Engineer: The target is a chemoreceptor zinc-binding domain-containing protein from Sulfuricurvum.

Its sequence is: MNDIIRDAHSRFTEISRLLQAEAGGEQSYFVHLSEATQNAYVVMNEGMCENTTVCHECAAHRDFLQSMIGIVEDLASGAPLSAAYQTALESYRRKVGEILTKIEGAIASM

The starting nanobody, numbered sequentially along its chain, is: QVQLVESGGGLVQAEGSLRLSCLVSGDTLNAEWQGWYRQAPGKQREFVARIFSDDATIYADSVRGRFTISKDNSKKTLYLQMGSLQPEDTAVYYCRLLSSRFYWGQGTQVTVSS

Computed backbone of the complex, before any changes:
Amino acid sequence: MNDIIRDAHSRFTEISRLLQAEAGGEQSYFVHLSEATQNAYVVMNEGMCENTTVCHECAAHRDFLQSMIGIVEDLASGAPLSAAYQTALESYRRKVGEILTKIEGAIASM
Amino acid sequence: QVQLVESGGGLVQAEGSLRLSCLVSGDTLNAEWQGWYRQAPGKQREFVARIFSDDATIYADSVRGRFTISKDNSKKTLYLQMGSLQPEDTAVYYCRLLSSRFYWGQGTQVTVSS
């Protein structure tokens, strides 16, 4: 339980750091973000959503991460950084902040 | 669980056309992101086209103007209309939905000869 929650914190902290850096359109940046997103999805889908009551909205967070996997894979595979992708990345940044706030609250209660 | 079956590939002469289909099983009417990728021998998989739930589309620069992505929700089918085909378009083509990162179908081979 506590190891799962701390692992989730680590994964989303890494994504937050990547998303706060300016996205210059480099393919290597999106490859790193894709890996981080996939790792966070696994922790959410196989750990948090199956094994905790920390977040009652966990399925919604998992589904959002799944949508981001597709977007970031497009960009890592050479898709142009269009306005639609920029909007999705801004939404990603905002959602990660929300998820981190909930995880940090759960950690504080441990 | 969503399953994806690609079809419509084959051998075609340069400047020819093909329409690829991706039959989607499961609940795809709410999917946000549907798209096509391709992979040529010895190369990394590359983005081809994406269609969003509001029908907005994005294309790789190498295919813009020649390929058209579309969907038919009543048939649960994603399409890629490929025109003005060139030998460089030779690849295995894969469709992909948001619902699963881990499922790539076997793809459909497109071979463009001169």

Analyst: Every structure here, and every gain, loss or tie in binding, is a computational estimate rather than a measurement.

Engineer: Does R50S, in the binder's CDR2, weaken or strengthen binding?

Analyst: It weakens predicted binding greatly, so the parent sequence stays. R50 forms a salt bridge with D74 on a target helix. Serine instead hydrogen-bonds to target Y85, while binder W33 gains contact with target G70 and D74, including a hydrogen bond to the latter. These neutral contacts apparently cannot replace the charge pair.

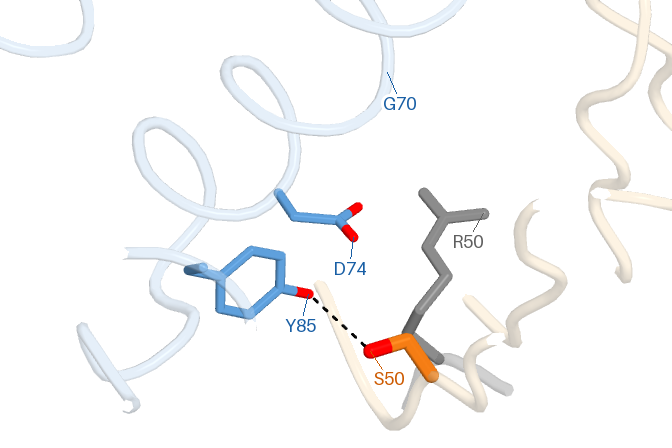
R50S is shown with target G70, D74 and Y85, with the old side chain in gray, the new one in orange and target residues in blue. These views use one predicted model apiece and draw its polar contacts as dashes; the discussion ignores those that don't recur across predictions.

Engineer: How would you categorise F52D, also in CDR2: affinity-enhancing, affinity-reducing or affinity-neutral?

Analyst: Strongly affinity-reducing in the prediction, and it is dropped. F52 rests against target A84, whereas the aspartate variant cannot be placed reliably on the target. A likely reason is that alanine's methyl group offers nothing to repay a carboxylate for giving up its water.

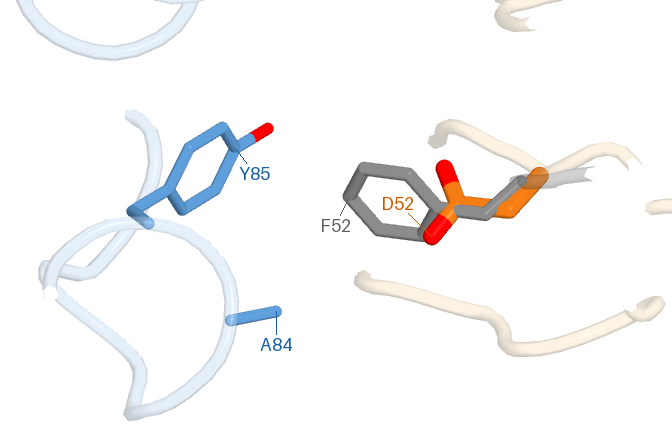
F52D is shown with target A84 and Y85.

Engineer: Does L98Y, in CDR3, impair binding?

Analyst: Yes, modelled binding is badly impaired, so leucine stays. L98 only grazes target Q66 and S67, and tyrosine presses against both. The binder shifts: its W33 reaches target G70 and its F102 reaches target I69 and G70, while its Y37 leaves target S77. The larger ring may force a less favorable fit despite the added contacts.

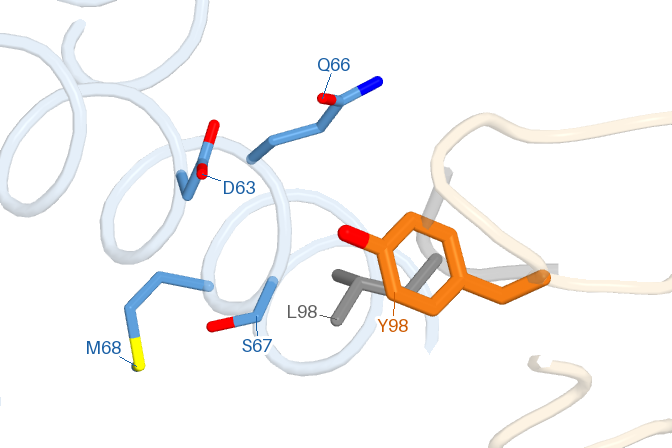
L98Y is shown with target D63, Q66, S67 and M68.

Engineer: Does I58V, in CDR2, compromise binding relative to the parent sequence?

Analyst: No, it's a predicted improvement, and V58 joins the parent sequence. Isoleucine lies against target P80 and Y85. Valine keeps both and adds S82 in the target's loop. Binder F52 also gains target Y85, though binder Y37 loses target S77. Being one carbon smaller may let this branched, nonpolar side chain settle more snugly where loop meets helix.

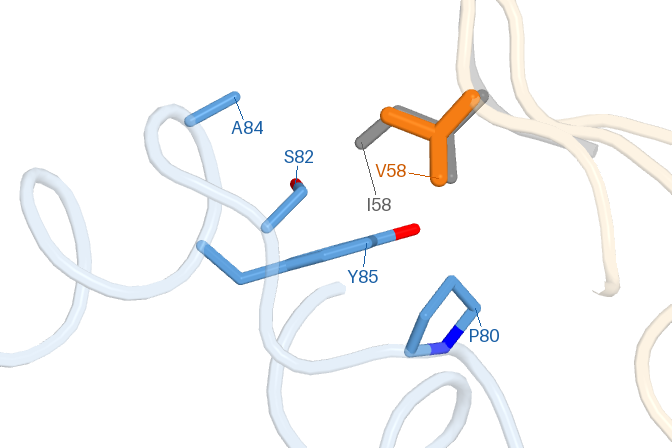
I58V is shown with target P80, S82, A84 and Y85.

Engineer: Does V58G, together with S100R and F102Y in CDR3, weaken or strengthen binding?

Analyst: The set weakens computed binding and is discarded. Glycine gives up valine's contacts with target P80, S82 and Y85. Where S100 has no stable partner, arginine makes backbone hydrogen bonds with target Y41 and Q66, but brings its positive charge near target R62. Either ring at binder 102 touches target I69. Lost packing and charge repulsion are both plausible costs, and this round cannot separate them.

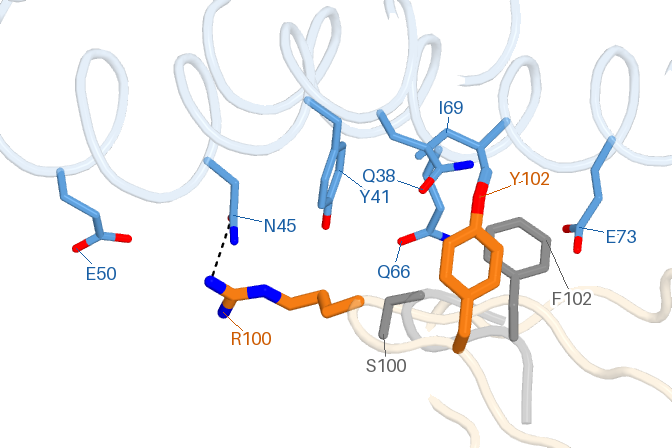
F102Y and S100R are shown with target residues including Y41, Q66, I69 and E73.

Engineer: Is S100N alone affinity-enhancing, affinity-reducing or affinity-neutral?

Analyst: Affinity-neutral, as modelled, and the parent sequence keeps serine. Neither side chain holds a lasting contact with the target, so exchanging one small polar group for another probably changes little at the interface.

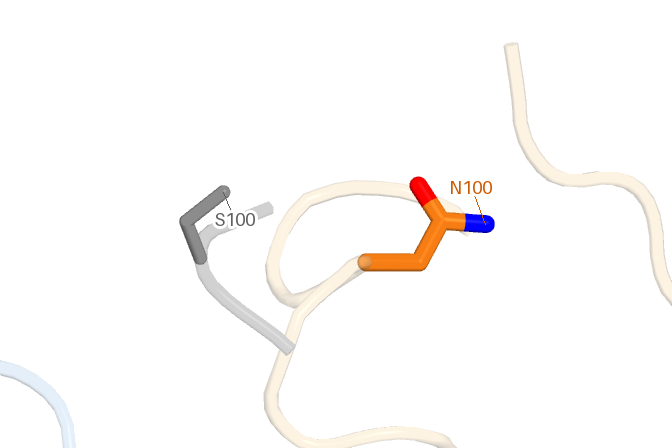
S100N is shown with the old binder laid onto the new pose and no target residue near enough to draw.

Engineer: Do R50I, F52Q and F102Y together impair binding?

Analyst: Yes, predicted binding is impaired, and none is kept. I50 loses the salt bridge and only brushes target D74 and Y85. F52 sits against target I71, A84 and Y85, while Q52 scarcely reaches A84. Y102 keeps target I69 and adds G70.

The binder also moves, and its W33 takes over the patch F52 leaves. Binder Q34 loses hydrogen bonds to target D74 and the G70 backbone, and binder R96 loses its salt bridge to target E73. Giving up both charge pairs could explain the decline, but no single mutation can be blamed.

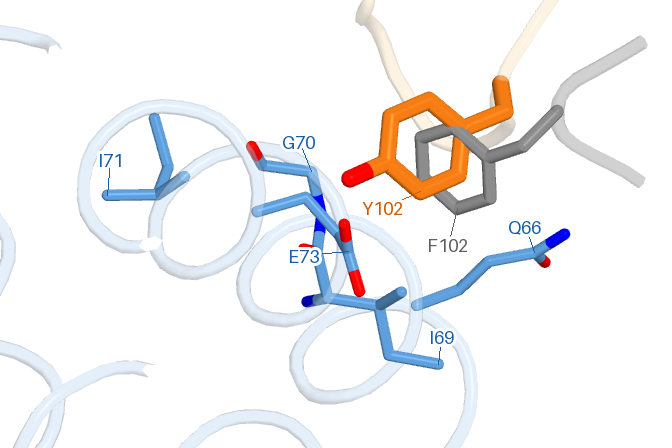
F102Y is shown with target Q66, I69, G70, I71 and E73.

Engineer: Do Q34R in CDR1, V58K and S99N in CDR3 compromise binding relative to the parent sequence?

Analyst: Yes, severely in the prediction, so all are dropped. In the parent sequence, Q34 hydrogen-bonds to target D74 and the G70 backbone, V58 nestles against target P80, S82 and Y85, and S99 skims target Q66. The variant has no dependable placement, so its contacts are unknown. Long, charged side chains may fit poorly at 34 and 58, though their separate effects are unresolved.

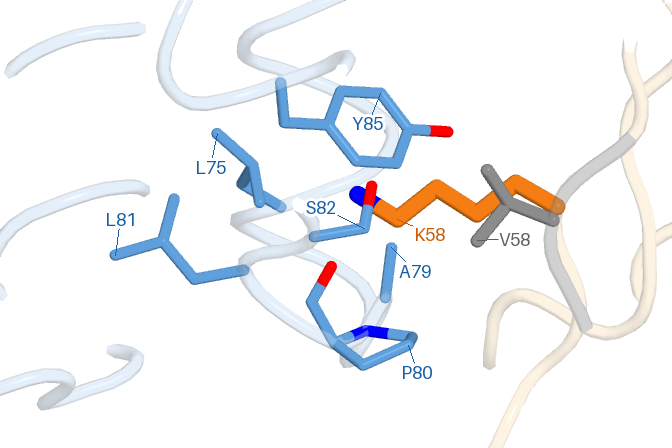
V58K is shown with the variant laid onto the earlier design's pose, beside target residues including P80, S82 and Y85.

Engineer: Does F52I weaken or strengthen binding?

Analyst: It strengthens predicted binding and enters the parent sequence. Phenylalanine covers target I71, A84 and Y85. Isoleucine only grazes A84, and binder W33 takes up that whole patch. Binder Q34 loses its hydrogen bonds to target G70 and D74, and binder F47 loses target P80.

Tryptophan's broad ring may suit this largely nonpolar surface. It makes the same move in the unfavorable round with R50I and F52Q, however, so any benefit seems to depend on the rest of the interface, perhaps on intact salt bridges.

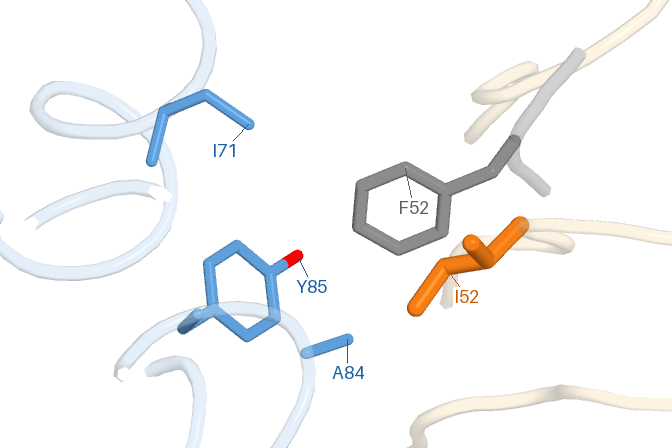
F52I is shown with target I71, A84 and Y85.

Engineer: How would you categorise W33Q in CDR1, S53E in CDR2 and F102D together: enhancing, reducing or neutral?

Analyst: They reduce computed affinity sharply, and the parent sequence stands. Beforehand, W33 covers target I71, A84 and Y85, F102 touches target I69, and S53 has no regular partner. Afterwards, no credible bound arrangement emerges. Removing aromatic packing may hurt, as may adding negative charge to a binder facing target E73 and D74.

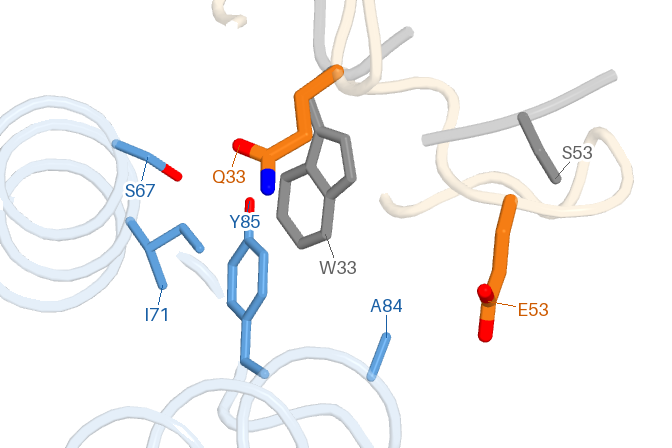
W33Q and S53E are shown with target S67, I71, A84 and Y85.

Engineer: Does W33R alone impair binding?

Analyst: Yes, it is expected to, so tryptophan stays. Arginine abandons target I71, A84 and Y85 and only brushes S67. Binder I52 picks up target Y85, but binder Y37 loses a hydrogen bond to the target's E73 backbone, and binder F47 and L98 lose target G78 and I71, respectively. A flexible, charged side chain seems a poor substitute for a ring on this patch.

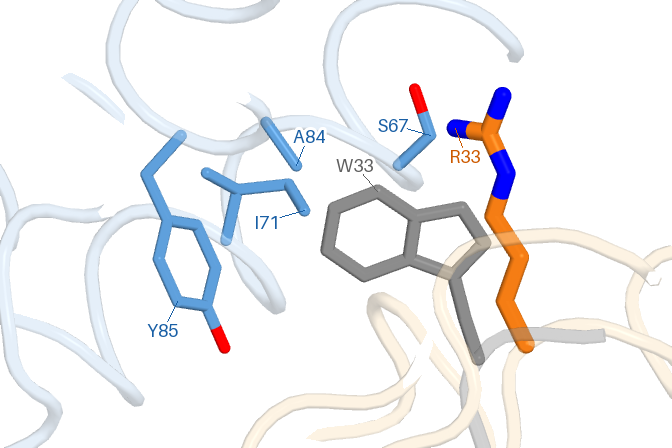
W33R is shown with target S67, I71, A84 and Y85.

Engineer: Does F102H compromise binding relative to the parent sequence?

Analyst: No, it roughly matches it in the prediction, and is not adopted in this round. Phenylalanine leans on target I69, while histidine makes no persistent contact. That suggests the I69 contact is worth little here.

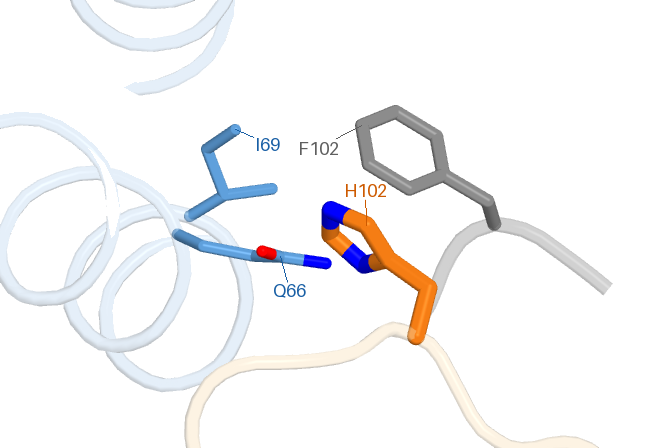
F102H is shown with target Q66 and I69, with the old binder laid onto the new pose.

Engineer: Does F102L weaken or strengthen binding?

Analyst: Neither; modelled binding is steady, and the parent sequence is unchanged. Leucine is still hydrophobic, but it lets go of target I69. Again, losing that contact carries no evident cost.

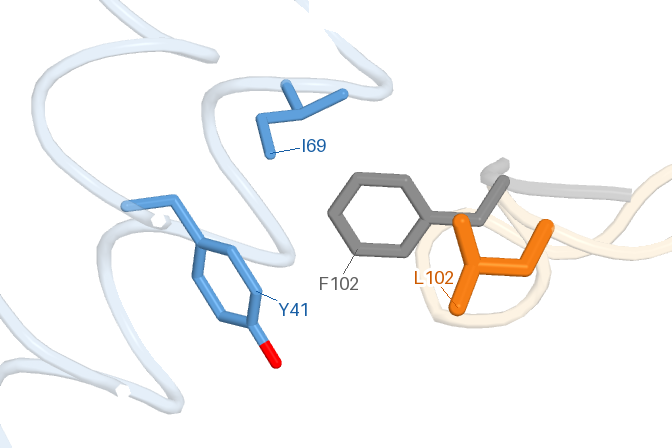
F102L is shown with target Y41 and I69.

Engineer: Which category fits F102M: affinity-enhancing, affinity-reducing or affinity-neutral?

Analyst: Affinity-neutral by prediction, so it is not carried forward. Methionine preserves phenylalanine's contact with target I69, and binder I52 sits more firmly against target A84. In this parent sequence, position 102 appears tolerant whether or not it reaches I69.

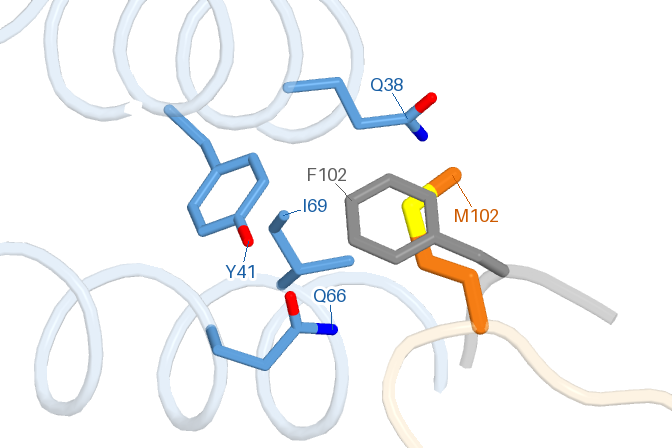
F102M is shown with target Q38, Y41, Q66 and I69.

Engineer: Do I52F, S100G and F102H together impair binding?

Analyst: No, they improve predicted binding, and all enter the parent sequence. Where I52 hardly reaches target A84, the restored F52 takes target I71, A84 and Y85 back from binder W33. G100 lightly touches target Q66, whereas serine has no stable contact. H102 trades contact with target I69 for a hydrogen bond to the Q66 backbone.

Binder F47 also gains a backbone hydrogen bond with target S77, and binder V58 and L98 gain target S82 and Q66, respectively. Glycine's flexibility might help histidine reach its partner, but this round does not isolate any mutation's share.

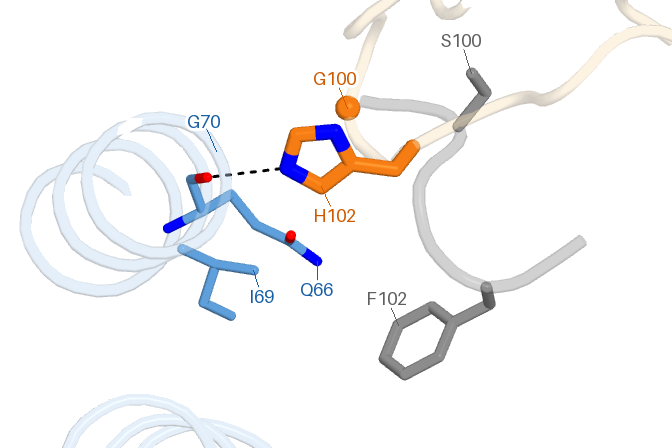
F102H and S100G are shown with target Q66, I69 and G70, with the old binder laid onto the new pose.

Engineer: Does the reversal H102F compromise binding relative to that parent sequence?

Analyst: Yes, it compromises computed binding, so histidine stays. Phenylalanine lies against target Q66, I69 and G70, but its ring cannot make the hydrogen bond to the Q66 backbone. This isolates a benefit of histidine alongside binder F52 and G100. With I52 and S100, histidine lacks that bond and only ties with phenylalanine, which suggests the bond is what makes it useful.

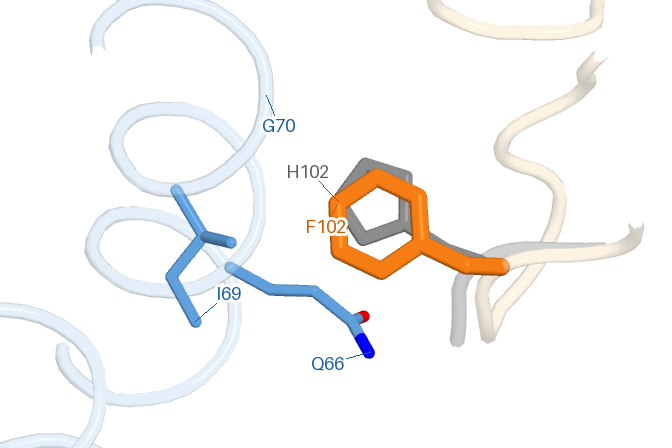
H102F is shown with target Q66, I69 and G70.

Engineer: Which design comes out best overall?

Analyst: The one carrying I58V, S100G and F102H, with position 52 back at its original phenylalanine. Its predicted binding is far better than the starting design's, and its interface is modelled with confidence.

Its sequence is: QVQLVESGGGLVQAEGSLRLSCLVSGDTLNAEWQGWYRQAPGKQREFVARIFSDDATVYADSVRGRFTISKDNSKKTLYLQMGSLQPEDTAVYYCRLLSGRHYWGQGTQVTVSS

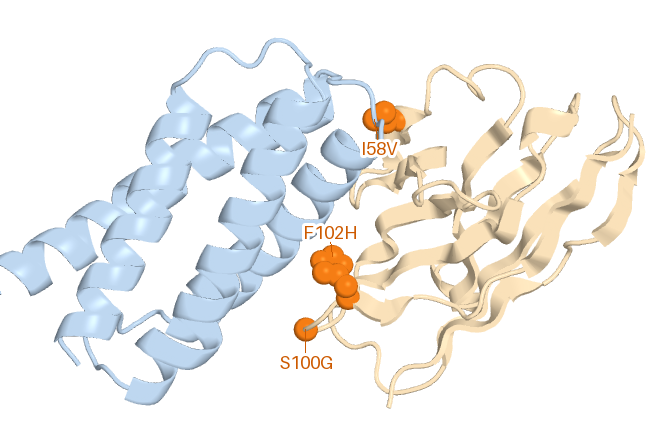
The whole final complex is shown with the target in pale blue, the binder in pale orange and the side chains that differ from the start as orange spheres.

Engineer: What does this target want from a binder?

Analyst: The predictions favor positive partners for the target's acidic helix residues: binder R50 for D74 and binder R96 for E73. The binder's framework supports them, with Y37 hydrogen-bonding to target D74, and F47 lying along target D74, S77, G78 and A79 while pairing backbones with S77. Of these binder positions, only 50 is tested by mutation.

They also favor a large nonpolar ring over target I71, A84 and Y85, supplied by binder F52, or by W33 when 52 is isoleucine. A compact valine at binder 58 suits target P80, S82 and Y85. In CDR3, they favor L98 against target Q66 and S67, and H102 where it can hydrogen-bond to the Q66 backbone, as it does with F52 and G100 present.

The single changes to avoid, by these predictions, are serine at binder 50, aspartate at 52, arginine at 33 and tyrosine at 98. Glycine or lysine at 58 is also suspect, though each appears only alongside other mutations.